# Reviewing a nanobody against a Phenylobacterium head-tail connector protein

The surface covered by the starting nanobody ran from a strand and loop near the target's N-terminus across a neighbouring helix, offering mostly nonpolar side chains and an exposed acidic one. The target was a head-tail connector protein from Phenylobacterium sp., possibly a single domain of it. No binder here was made or tested; all structures and binding effects were computed.

Target sequence: MTPAWTRLTWTTPSASIITLAELKSHLRVDFDDDDDLMSDLVVAAQAHIEGPEGIGLALAPSTWSLSLDGFPADQVISIPLGPVTAVTGITYLDPAGLAQTLDLANVRIDLDGRPARITPALNKDWPDTADLVGAVKVTFTAGPASPDPALKRAVLMLAAHWYANPSATAPGQVPEIPLGVAAILARKGALLIG

Starting nanobody: EVQLVESGGGLVQPGGSLRLSCTTSTSISFLYLTGWYRQAPGKQRELVASIDFYGATEYADSMKGRFTISRDNARNTVFLEMNNLTTEDTAVYYCNAKKLTIDGRTYDYWGQGTQVTVSS

Structure prediction before any mutation:
Amino acid sequence: MTPAWTRLTWTTPSASIITLAELKSHLRVDFDDDDDLMSDLVVAAQAHIEGPEGIGLALAPSTWSLSLDGFPADQVISIPLGPVTAVTGITYLDPAGLAQTLDLANVRIDLDGRPARITPALNKDWPDTADLVGAVKVTFTAGPASPDPALKRAVLMLAAHWYANPSATAPGQVPEIPLGVAAILARKGALLIG
Amino acid sequence: EVQLVESGGGLVQPGGSLRLSCTTSTSISFLYLTGWYRQAPGKQRELVASIDFYGATEYADSMKGRFTISRDNARNTVFLEMNNLTTEDTAVYYCNAKKLTIDGRTYDYWGQGTQVTVSS
């Protein structure tokens, strides 16, 4: 028996927070033969670290959609990804199954909280929804304009580790993560999500 | 560029089973999401199942319990096991793969599709 669902999906994913040139400089690689592989490893390393399947953080500016099966009974929508920079919209299916857009003047948004939270404004209630999975969607932006230097280093070290250890380069397998990277990720995840 | 080749479709009786296969031209390790969609005549293409880098799966609610997605990274192949098929499962099934580039662009790659027909 599984409770009601919350899903996070990218609507506009982030660019990588390190460049190919930065990875090549770190590894002291001065040839171009592995550029495509190295670029793929940077992307894979960042994807491994960020988002709801990683440490609960967006590492760079990106746009997300949070799906809920209905508005919460305790009136508080908590966004399980940080840092949220803006809530851009709330839509829902009304009891007739028709899509509706909620006026953001009728909600109160706390972007400074951990997690960020959305409630109805004073003397407002959430509207009724259809009894359907994914009846409510919250769109928002997340991720700092300037990359966190520690997380930048974590992505760099992970991509470099995978390049130097080809047997560890299969992200669909259980990849080896260096202890220094794991320590950075543990501290950053605990600080932002709690 | 990623090429996807599906196989395993065909005609099956209600209650039967099929296994679909999708072979990718690049390592699955660089595809952050792979999966199966289907499209019946006159209907929108809909997700059937997907599997990410690390083996986490997602299923459309109507397929849950009947369909299983899996993959073999060594062979660059994604599988869809379909059990207890009904006539409502008749559709063209498409393999999909998603790749993210270093500059943040996304690319979807699609196979040509394989027909699954469930009829007595």
């Amino acid at each position: 028996m599984t409770p009601a669902w919350t899903r996070l999906t990218w609507t506009t994913p982030s660019a990588s927070i390190i460049t190919l040139a930065e990875l090549k400089s770190h590894l002291r690689v001065d040839f171009d033969d592995d550029d495509d592989l190295m670029s793929d490893l940077v992307v894979a390393a960042q994807a491994h670290i960020e988002g709801p399947e990683g440490i609960g953080l967006a590492l760079a500016p990106s746009t997300w959609s949070l799906s809920l099966d209905g508005f919460p009974a305790d009136q508080v929508i908590s966004i399980p990804l940080g840092p949220v920079t803006a809530v851009t919209g709330i839509t829902y299916l009304d009891p007739a199954g028709l899509a509706q857009t909620l006026d953001l003047a009728n909600v109160r948004i706390d972007l400074d909280g951990r997690p960020a939270r959305i409630t109805p404004a004073l003397n407002k209630d959430w509207p009724d929804t259809a009894d359907l999975v994914g009846a409510v969607k919250v769109t928002f932006t997340a991720g700092p304009a300037s990359p966190d230097p520690a997380l930048k280093r974590a992505v760099l070290m992970l991509a470099a580790h995978w390049y130097a250890n080809p047997s560890a380069t299969a992200p669909g397998q259980v990849p080896e993560i260096p202890l220094g990277v794991a320590a950075i990720l543990a501290r950053k995840g605990a600080l932002l999500i709690g | 560029e990623v090429q996807l080749v599906e196989s395993g479709g065909g005609l099956v009786q209600p209650g039967g089973s099929l296994r679909l296969s999708c072979t990718t031209s690049t390592s699955i390790s660089f595809l952050y999401l792979t999966g199966w969609y289907r499209q019946a005549p006159g209907k929108q293409r809909e997700l059937v199942a997907s599997i990410d880098f690390y083996g986490a799966t997602e299923y459309a609610d109507s397929m849950k319990g009947r369909f299983t997605i899996s993959r073999d990274n060594a062979r660059n192949t994604v599988f869809l096991e379909m059990n207890n098929l009904t006539t409502e499962d008749t559709a063209v099934y498409y393999c999909n793969a998603k790749k993210l580039t270093i500059d943040g662009r996304t690319y979807d790659y699609w196979g040509q599709g394989t027909q699954v027909t469930v009829s007595s």

Residues are numbered sequentially along each chain, not by an antibody scheme. Mutations were always in the binder, and each trial was compared with the parent sequence, the best design up to that point.

## Trial 1: G104P and T106H

In CDR3, Gly104 grazed the target's Ser14 and Ala15, and Thr106 grazed Pro13. For the complex, G104P with T106H was predicted to be a strongly affinity-reducing change. No reliable binding pose emerged. Proline may have restricted a turn that needed glycine's flexibility, although histidine could also have contributed.

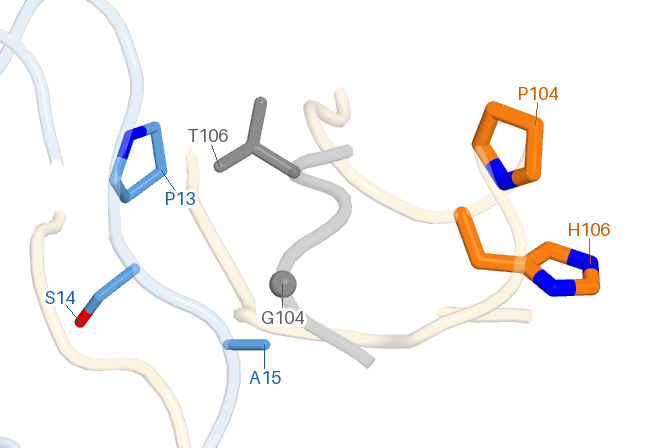
G104P and T106H are overlaid on the parent's pose near target Pro13, Ser14 and Ala15, with old side chains gray, new ones orange and target residues blue. Here and below, any dashes link polar atoms that lie close in one sampled model; the description keeps to bonds found in a majority of the models.

## Trial 2: F30L and L100F

Phe30 in CDR1 lay against the target's Asp40, while Leu100 in CDR3 touched Trp10, Pro13 and Val43. The predicted effect of F30L with L100F was to reduce binding sharply. The binder could not be placed with confidence. Both positions stayed hydrophobic, so shape probably mattered: too little bulk at 30, too much at 100, or both.

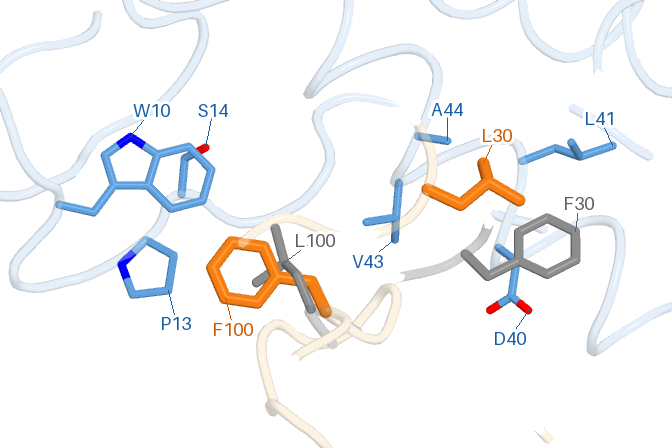
L100F and F30L are shown with target Trp10, Pro13, Asp40 and Val43.

## Trial 3: S29R and Y54W

Neither Ser29 in CDR1 nor Tyr54 in CDR2 had a steady target contact. The S29R/Y54W variant was classed as strongly affinity-enhancing in the prediction, and both mutations were carried forward.

Trp54 packed against the target's Trp10, Ala47, Gly51, Pro52 and Trp64 and hydrogen-bonded to the Ala47 backbone. An indole suits such a site, combining a broad nonpolar face with an NH donor. Arg29 found no steady partner, so the contacts pointed toward tryptophan, but the two effects were not separated.

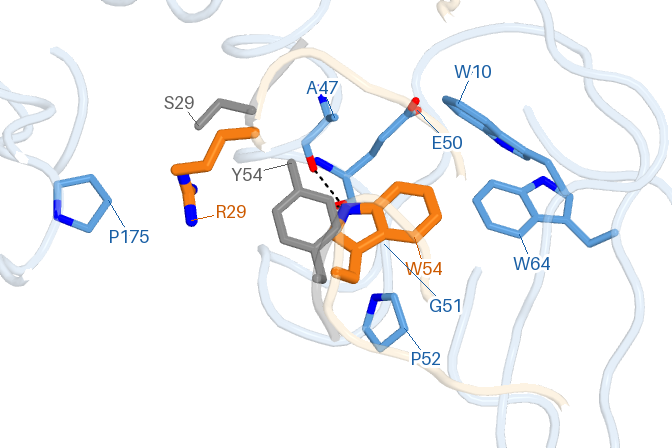
Y54W and S29R are shown with the old binder overlaid on the new pose, near target Trp10, Ala47, Gly51, Pro52 and Trp64.

## Trial 4: F30G and T57I

In the new parent, Phe30 covered the target's Asp40, Leu41 and Ala44, and Thr57 in CDR2 brushed Arg7. The model indicated impaired binding for F30G with T57I. Gly30 only skimmed Val43, Ile57 had no lasting contact, and binder Tyr32 lost Pro13. Removing the ring probably left the helix face uncovered.

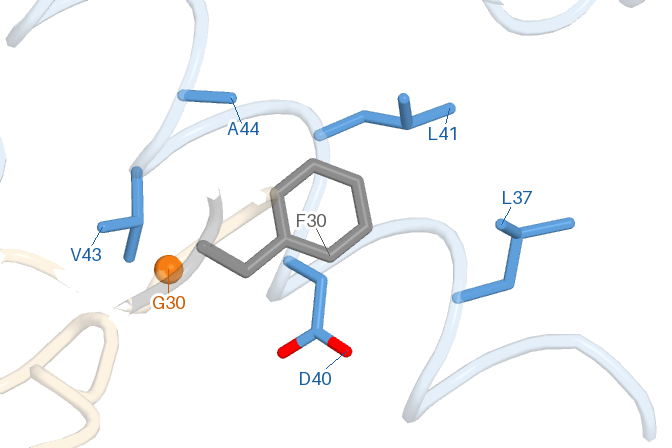
F30G is shown against target Leu37, Asp40, Leu41, Val43 and Ala44.

## Trial 5: F53V and G104R

Phe53 in CDR2 rested on the target's Trp10, Val43 and Ala47; Gly104 lightly met Ser14 and Ala15. With F53V and G104R in place, the binder was predicted to fall far short of the parent sequence.

Val53 hardly reached Ala47. Arg104 packed against Ala15 and hydrogen-bonded to the Pro13 backbone, but binder Ile102 lost its backbone pairing with Ser16. The new contacts apparently could not repay the lost aromatic packing and main-chain bond.

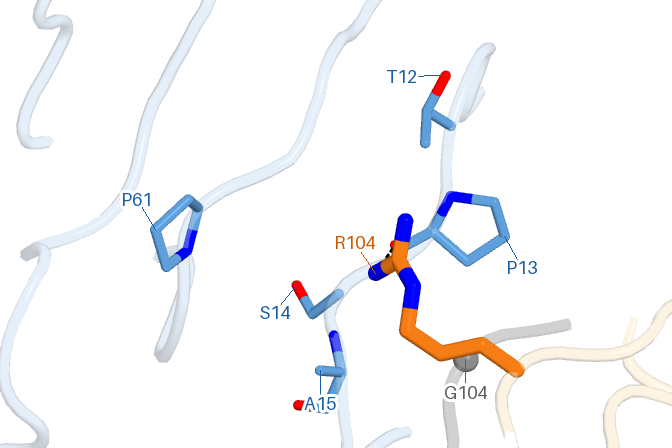
G104R is shown beside target Pro13, Ser14 and Ala15.

## Trial 6: I102V and G104D

Ile102 in CDR3 paired backbone to backbone with the target's Ser16 and packed against Thr19, Leu20, Ser39 and Val42. Gly104 sat at the edge of Ser14 and Ala15. Together, I102V and G104D were computed to be affinity-reducing.

Val102 kept Ser39 and Val42, with a backbone hydrogen bond to Ser39, but lost Ser16, Thr19 and Leu20. Asp104 touched Ala15 and bonded to the Ser16 backbone, while binder Leu100 lost Trp10. The loop seemed to have shifted, leaving the pocket less well filled.

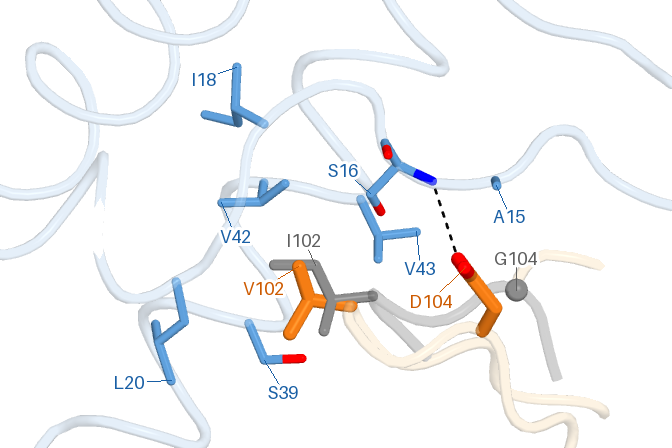
I102V and G104D are shown among target Ala15, Ser16, Leu20, Ser39 and Val42.

## Trial 7: D103N and G104F

Asp103 made only glancing contact with the target's Ala15, as Gly104 did with Ser14 and Ala15. D103N with G104F was expected to weaken binding greatly. No dependable pose was found. A bulky ring may have disrupted the turn, though the lost charge could not be excluded.

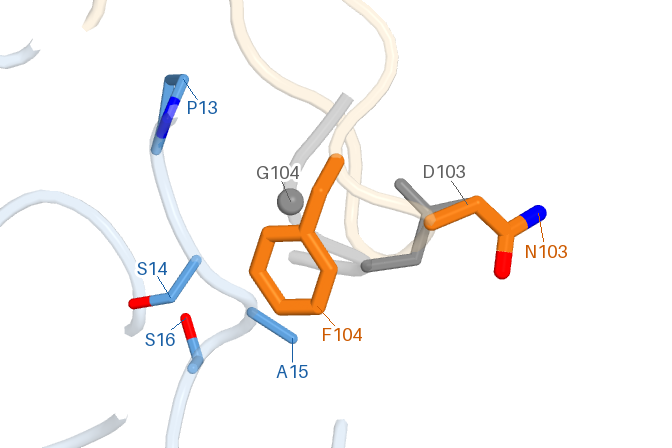
G104F and D103N are overlaid on the parent's pose near target Ser14, Ala15 and Ser16.

## Trial 8: I102N and G104Y

Ile102 paired with the target's Ser16 and filled the pocket at Thr19, Leu20, Ser39 and Val42, while Gly104 skirted Ser14 and Ala15. The prediction marked I102N/G104Y as severely affinity-lowering. Its placement was uncertain. A polar amide would suit that largely nonpolar pocket poorly, and tyrosine may have strained the turn.

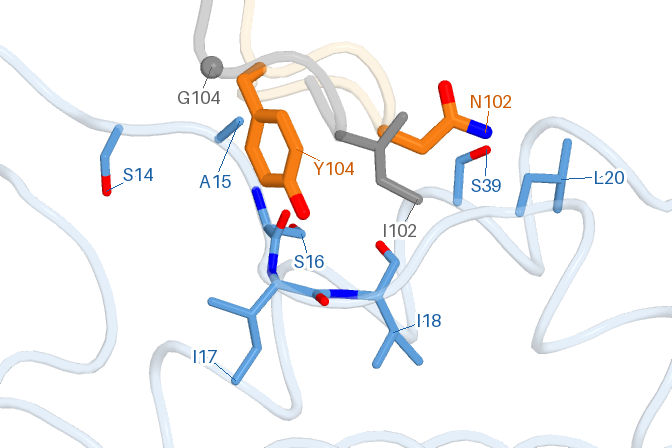
I102N and G104Y are overlaid on the parent's pose near target Ala15, Ser16, Leu20 and Ser39.

## Trial 9: R29P and T106P

Arg29 had no persistent target contact, and Thr106 just reached Pro13. Modelling of R29P with T106P gave greatly impaired binding. Neither proline engaged the target steadily, and binder Trp54 lost its packing on Ala47. The small direct losses did not explain the result; altered loop conformations might.

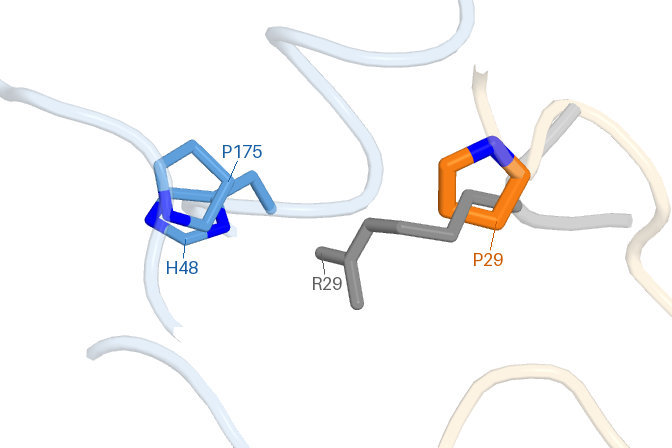
R29P is shown with target His48 and Pro175.

## Trial 10: Y32D and A56L

Tyr32 in CDR1 lay on the target's Trp10 and Pro13, and Ala56 in CDR2 grazed Leu8. Carrying Y32D and A56L, the binder appeared in the model to underperform the parent sequence by a wide margin. It had no trustworthy pose. Aspartate would put a charge where a ring had covered nonpolar surface, and leucine may have added crowding.

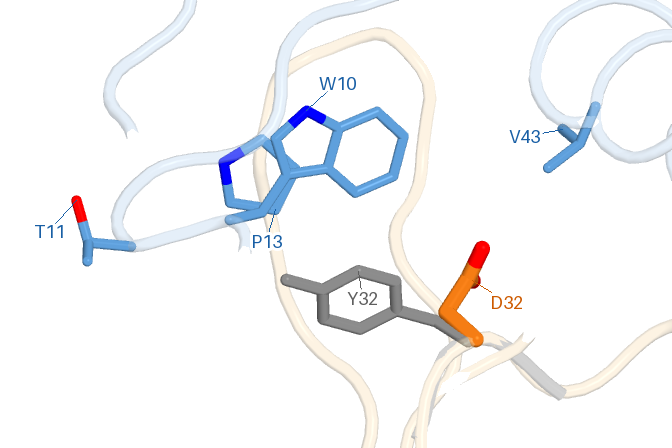
Y32D is overlaid on the parent's pose near target Trp10 and Pro13.

## Trial 11: R29L and F30K

Arg29 lacked a stable partner, whereas Phe30 packed against the target's Asp40, Leu41 and Ala44. R29L with F30K was a strongly affinity-reducing change in the prediction. No convincing pose resulted. Although lysine could in principle pair with Asp40, it would probably replace the ring's flat packing surface poorly.

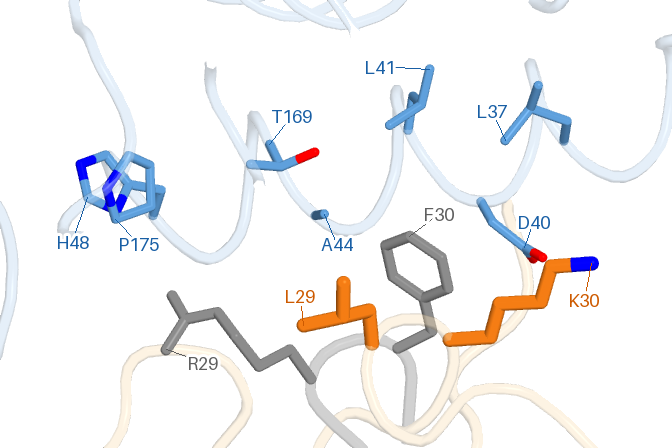
F30K and R29L are shown with target Asp40, Leu41, Ala44 and Thr169.

## Trial 12: K99R and I102V

Lys99 in CDR3 formed a salt bridge with the target's Asp40, and Ile102 contacted Ser16, Thr19, Leu20, Ser39 and Val42. Relative to the parent sequence, K99R with I102V was expected to reduce binding.

Arg99 kept the salt bridge. Val102 kept the Ser16 backbone bond and packed against Ser16, Ser39 and Val42, but again missed Thr19 and Leu20. That repeated loss suggested that isoleucine's extra carbon mattered.

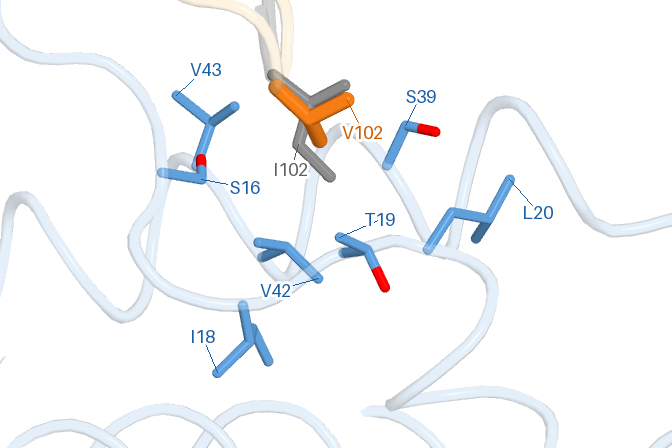
I102V is shown among target Ser16, Thr19, Leu20, Ser39 and Val42.

## Trial 13: Y32I and T106I

Tyr32 spanned the target's Trp10 and Pro13, with Thr106 at the fringe of Pro13. The Y32I/T106I variant was predicted to be affinity-lowering.

Ile32 retained only Trp10, and Ile106 packed against Pro13. Binder Phe53 exchanged Trp10 for His48, while Ile102 gained Val43. Aliphatic packing apparently did not make up for disturbing the aromatic cluster around the target's Trp10.

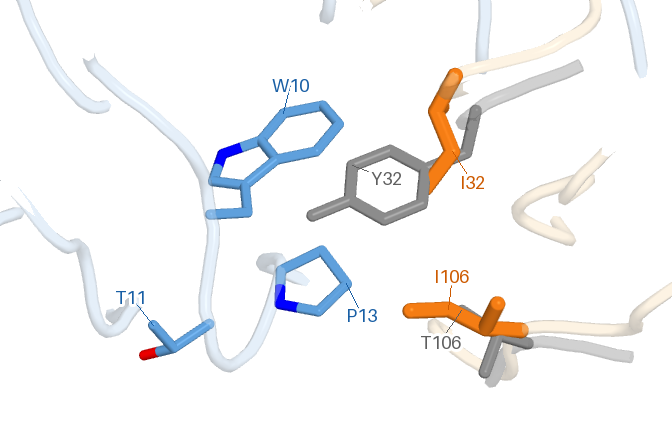
Y32I and T106I are shown beside target Trp10 and Pro13.

## Trial 14: F30M and D103N

Phe30 sat over the target's Asp40, Leu41 and Ala44, and Asp103 brushed Ala15. The computed result for F30M with D103N was weaker binding. Met30 held only Asp40, while Asn103 still brushed Ala15. A flexible chain seemed to cover the helix less effectively than a ring.

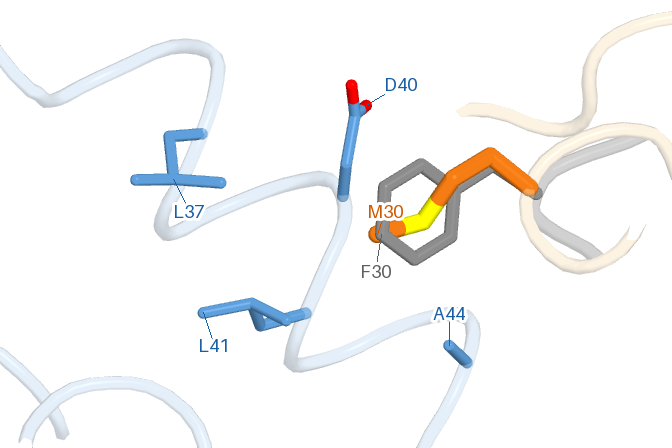
F30M is shown against target Asp40, Leu41 and Ala44.

## Trial 15: Y59I and L100V

Tyr59 in CDR2 had no steady target contact, and Leu100 touched Trp10, Pro13 and Val43. With Y59I and L100V, the binder was predicted to outbind the parent sequence, and both mutations were carried forward.

Ile59 stayed clear of the target, and Val100 retained only Pro13. Elsewhere, binder Asp52 gained a hydrogen bond to Thr9, and Glu58 a salt bridge with Lys137. The mutated residues' own contacts did not explain the gain; one or both may have let CDR2 settle closer.

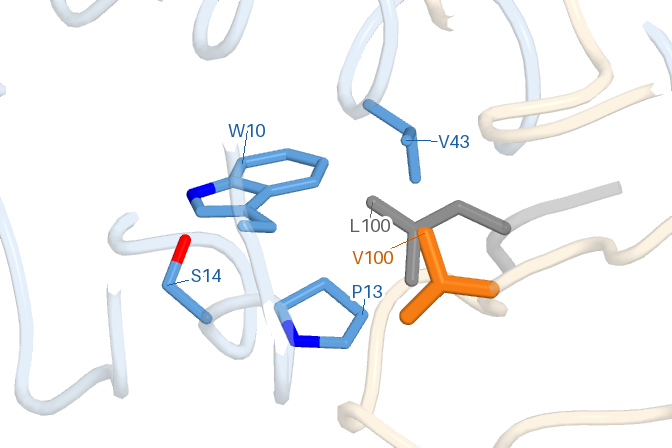
L100V is shown with target Trp10, Pro13 and Val43.

## Trial 16: T57I and K99L

In this parent, Thr57 hydrogen-bonded through its backbone to the target's Arg7, and Lys99 paired with Asp40. For the modelled complex, T57I with K99L was strongly affinity-reducing. The pose could no longer be assigned reliably. Leucine cannot form the salt bridge, a plausible cause, although T57I had also featured in an earlier loss.

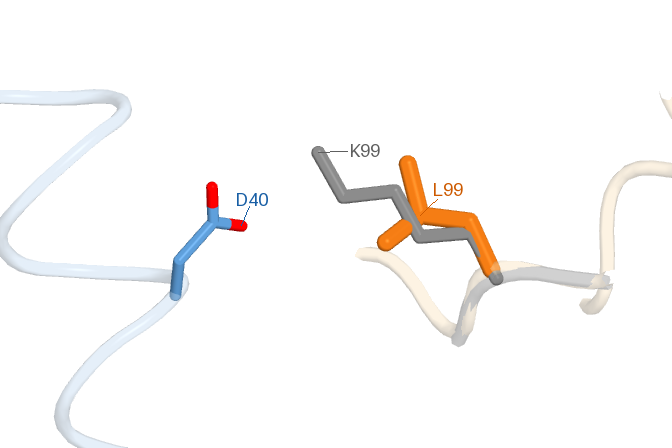
K99L is overlaid on the parent's pose beside target Asp40.

## Trial 17: F53R and E58D

Phe53 packed against the target's Trp10, Val43 and Ala47, while Glu58 lay along Arg7 and formed a salt bridge with Lys137. F53R with E58D was predicted to reduce binding.

Arg53 kept only Ala47, and Asp58 had no steady contact. Binder Trp54 gained the target's Glu53, but Phe30 lost Leu37 and Asp52 lost its bond to Thr9. Arginine probably suited the nonpolar patch poorly, and aspartate was likely too short to reach Lys137.

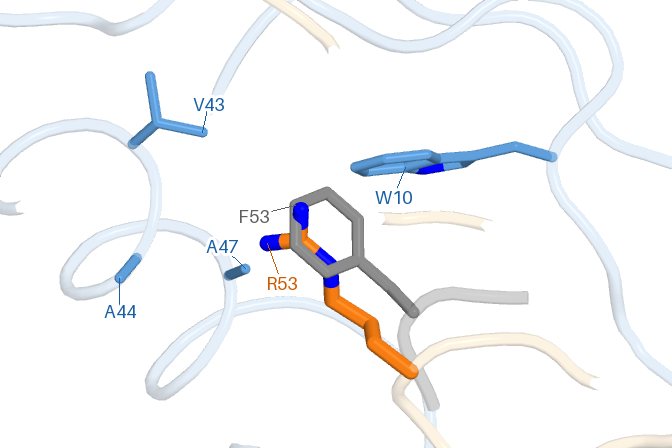
F53R is shown with target Trp10, Val43 and Ala47.

## The final design

The best design came from trial 15 and carried S29R, Y54W, Y59I and L100V.

Final nanobody: EVQLVESGGGLVQPGGSLRLSCTTSTSIRFLYLTGWYRQAPGKQRELVASIDFWGATEIADSMKGRFTISRDNARNTVFLEMNNLTTEDTAVYYCNAKKVTIDGRTYDYWGQGTQVTVSS

It was predicted to bind far better than the starting nanobody, with moderate confidence in the interface. In this complex, binder Arg29 also hydrogen-bonded to the backbone of the target's Thr169, and framework Lys64 to that of Val133.

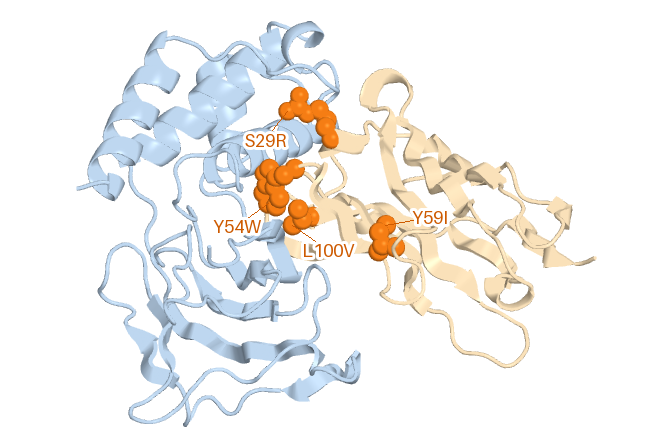
The final complex is shown with the target pale blue, the binder pale orange and side chains that differ from the start as orange spheres.

## What the predictions favored

Mutations came in pairs, so individual preferences remain inferences. The predictions favored aromatic coverage of the target's nonpolar surface: binder Trp54 among Trp10, Ala47, Pro52 and Trp64; Phe53 over Trp10, Val43 and Ala47; Tyr32 over Trp10 and Pro13; and Phe30 on the helix around Leu41 and Ala44.

In CDR3, they favored Ile102, long enough to reach the target's Thr19 and Leu20 while pairing with the Ser16 backbone, along with a modest aliphatic residue at 100 and glycine at 104. Charge fitted where it had a partner, with binder Lys99 facing Asp40 and Glu58 reaching Lys137.

They disfavored nonaromatic replacements at binder positions 30, 32 and 53, a shorter or polar side chain at 102, a ring at 100, shortening Glu58, removing the charge at 99, and prolines at 29, 104 or 106. Light contact did not make a position safe to change: every variant that replaced Gly104 or Thr106 was predicted to bind worse.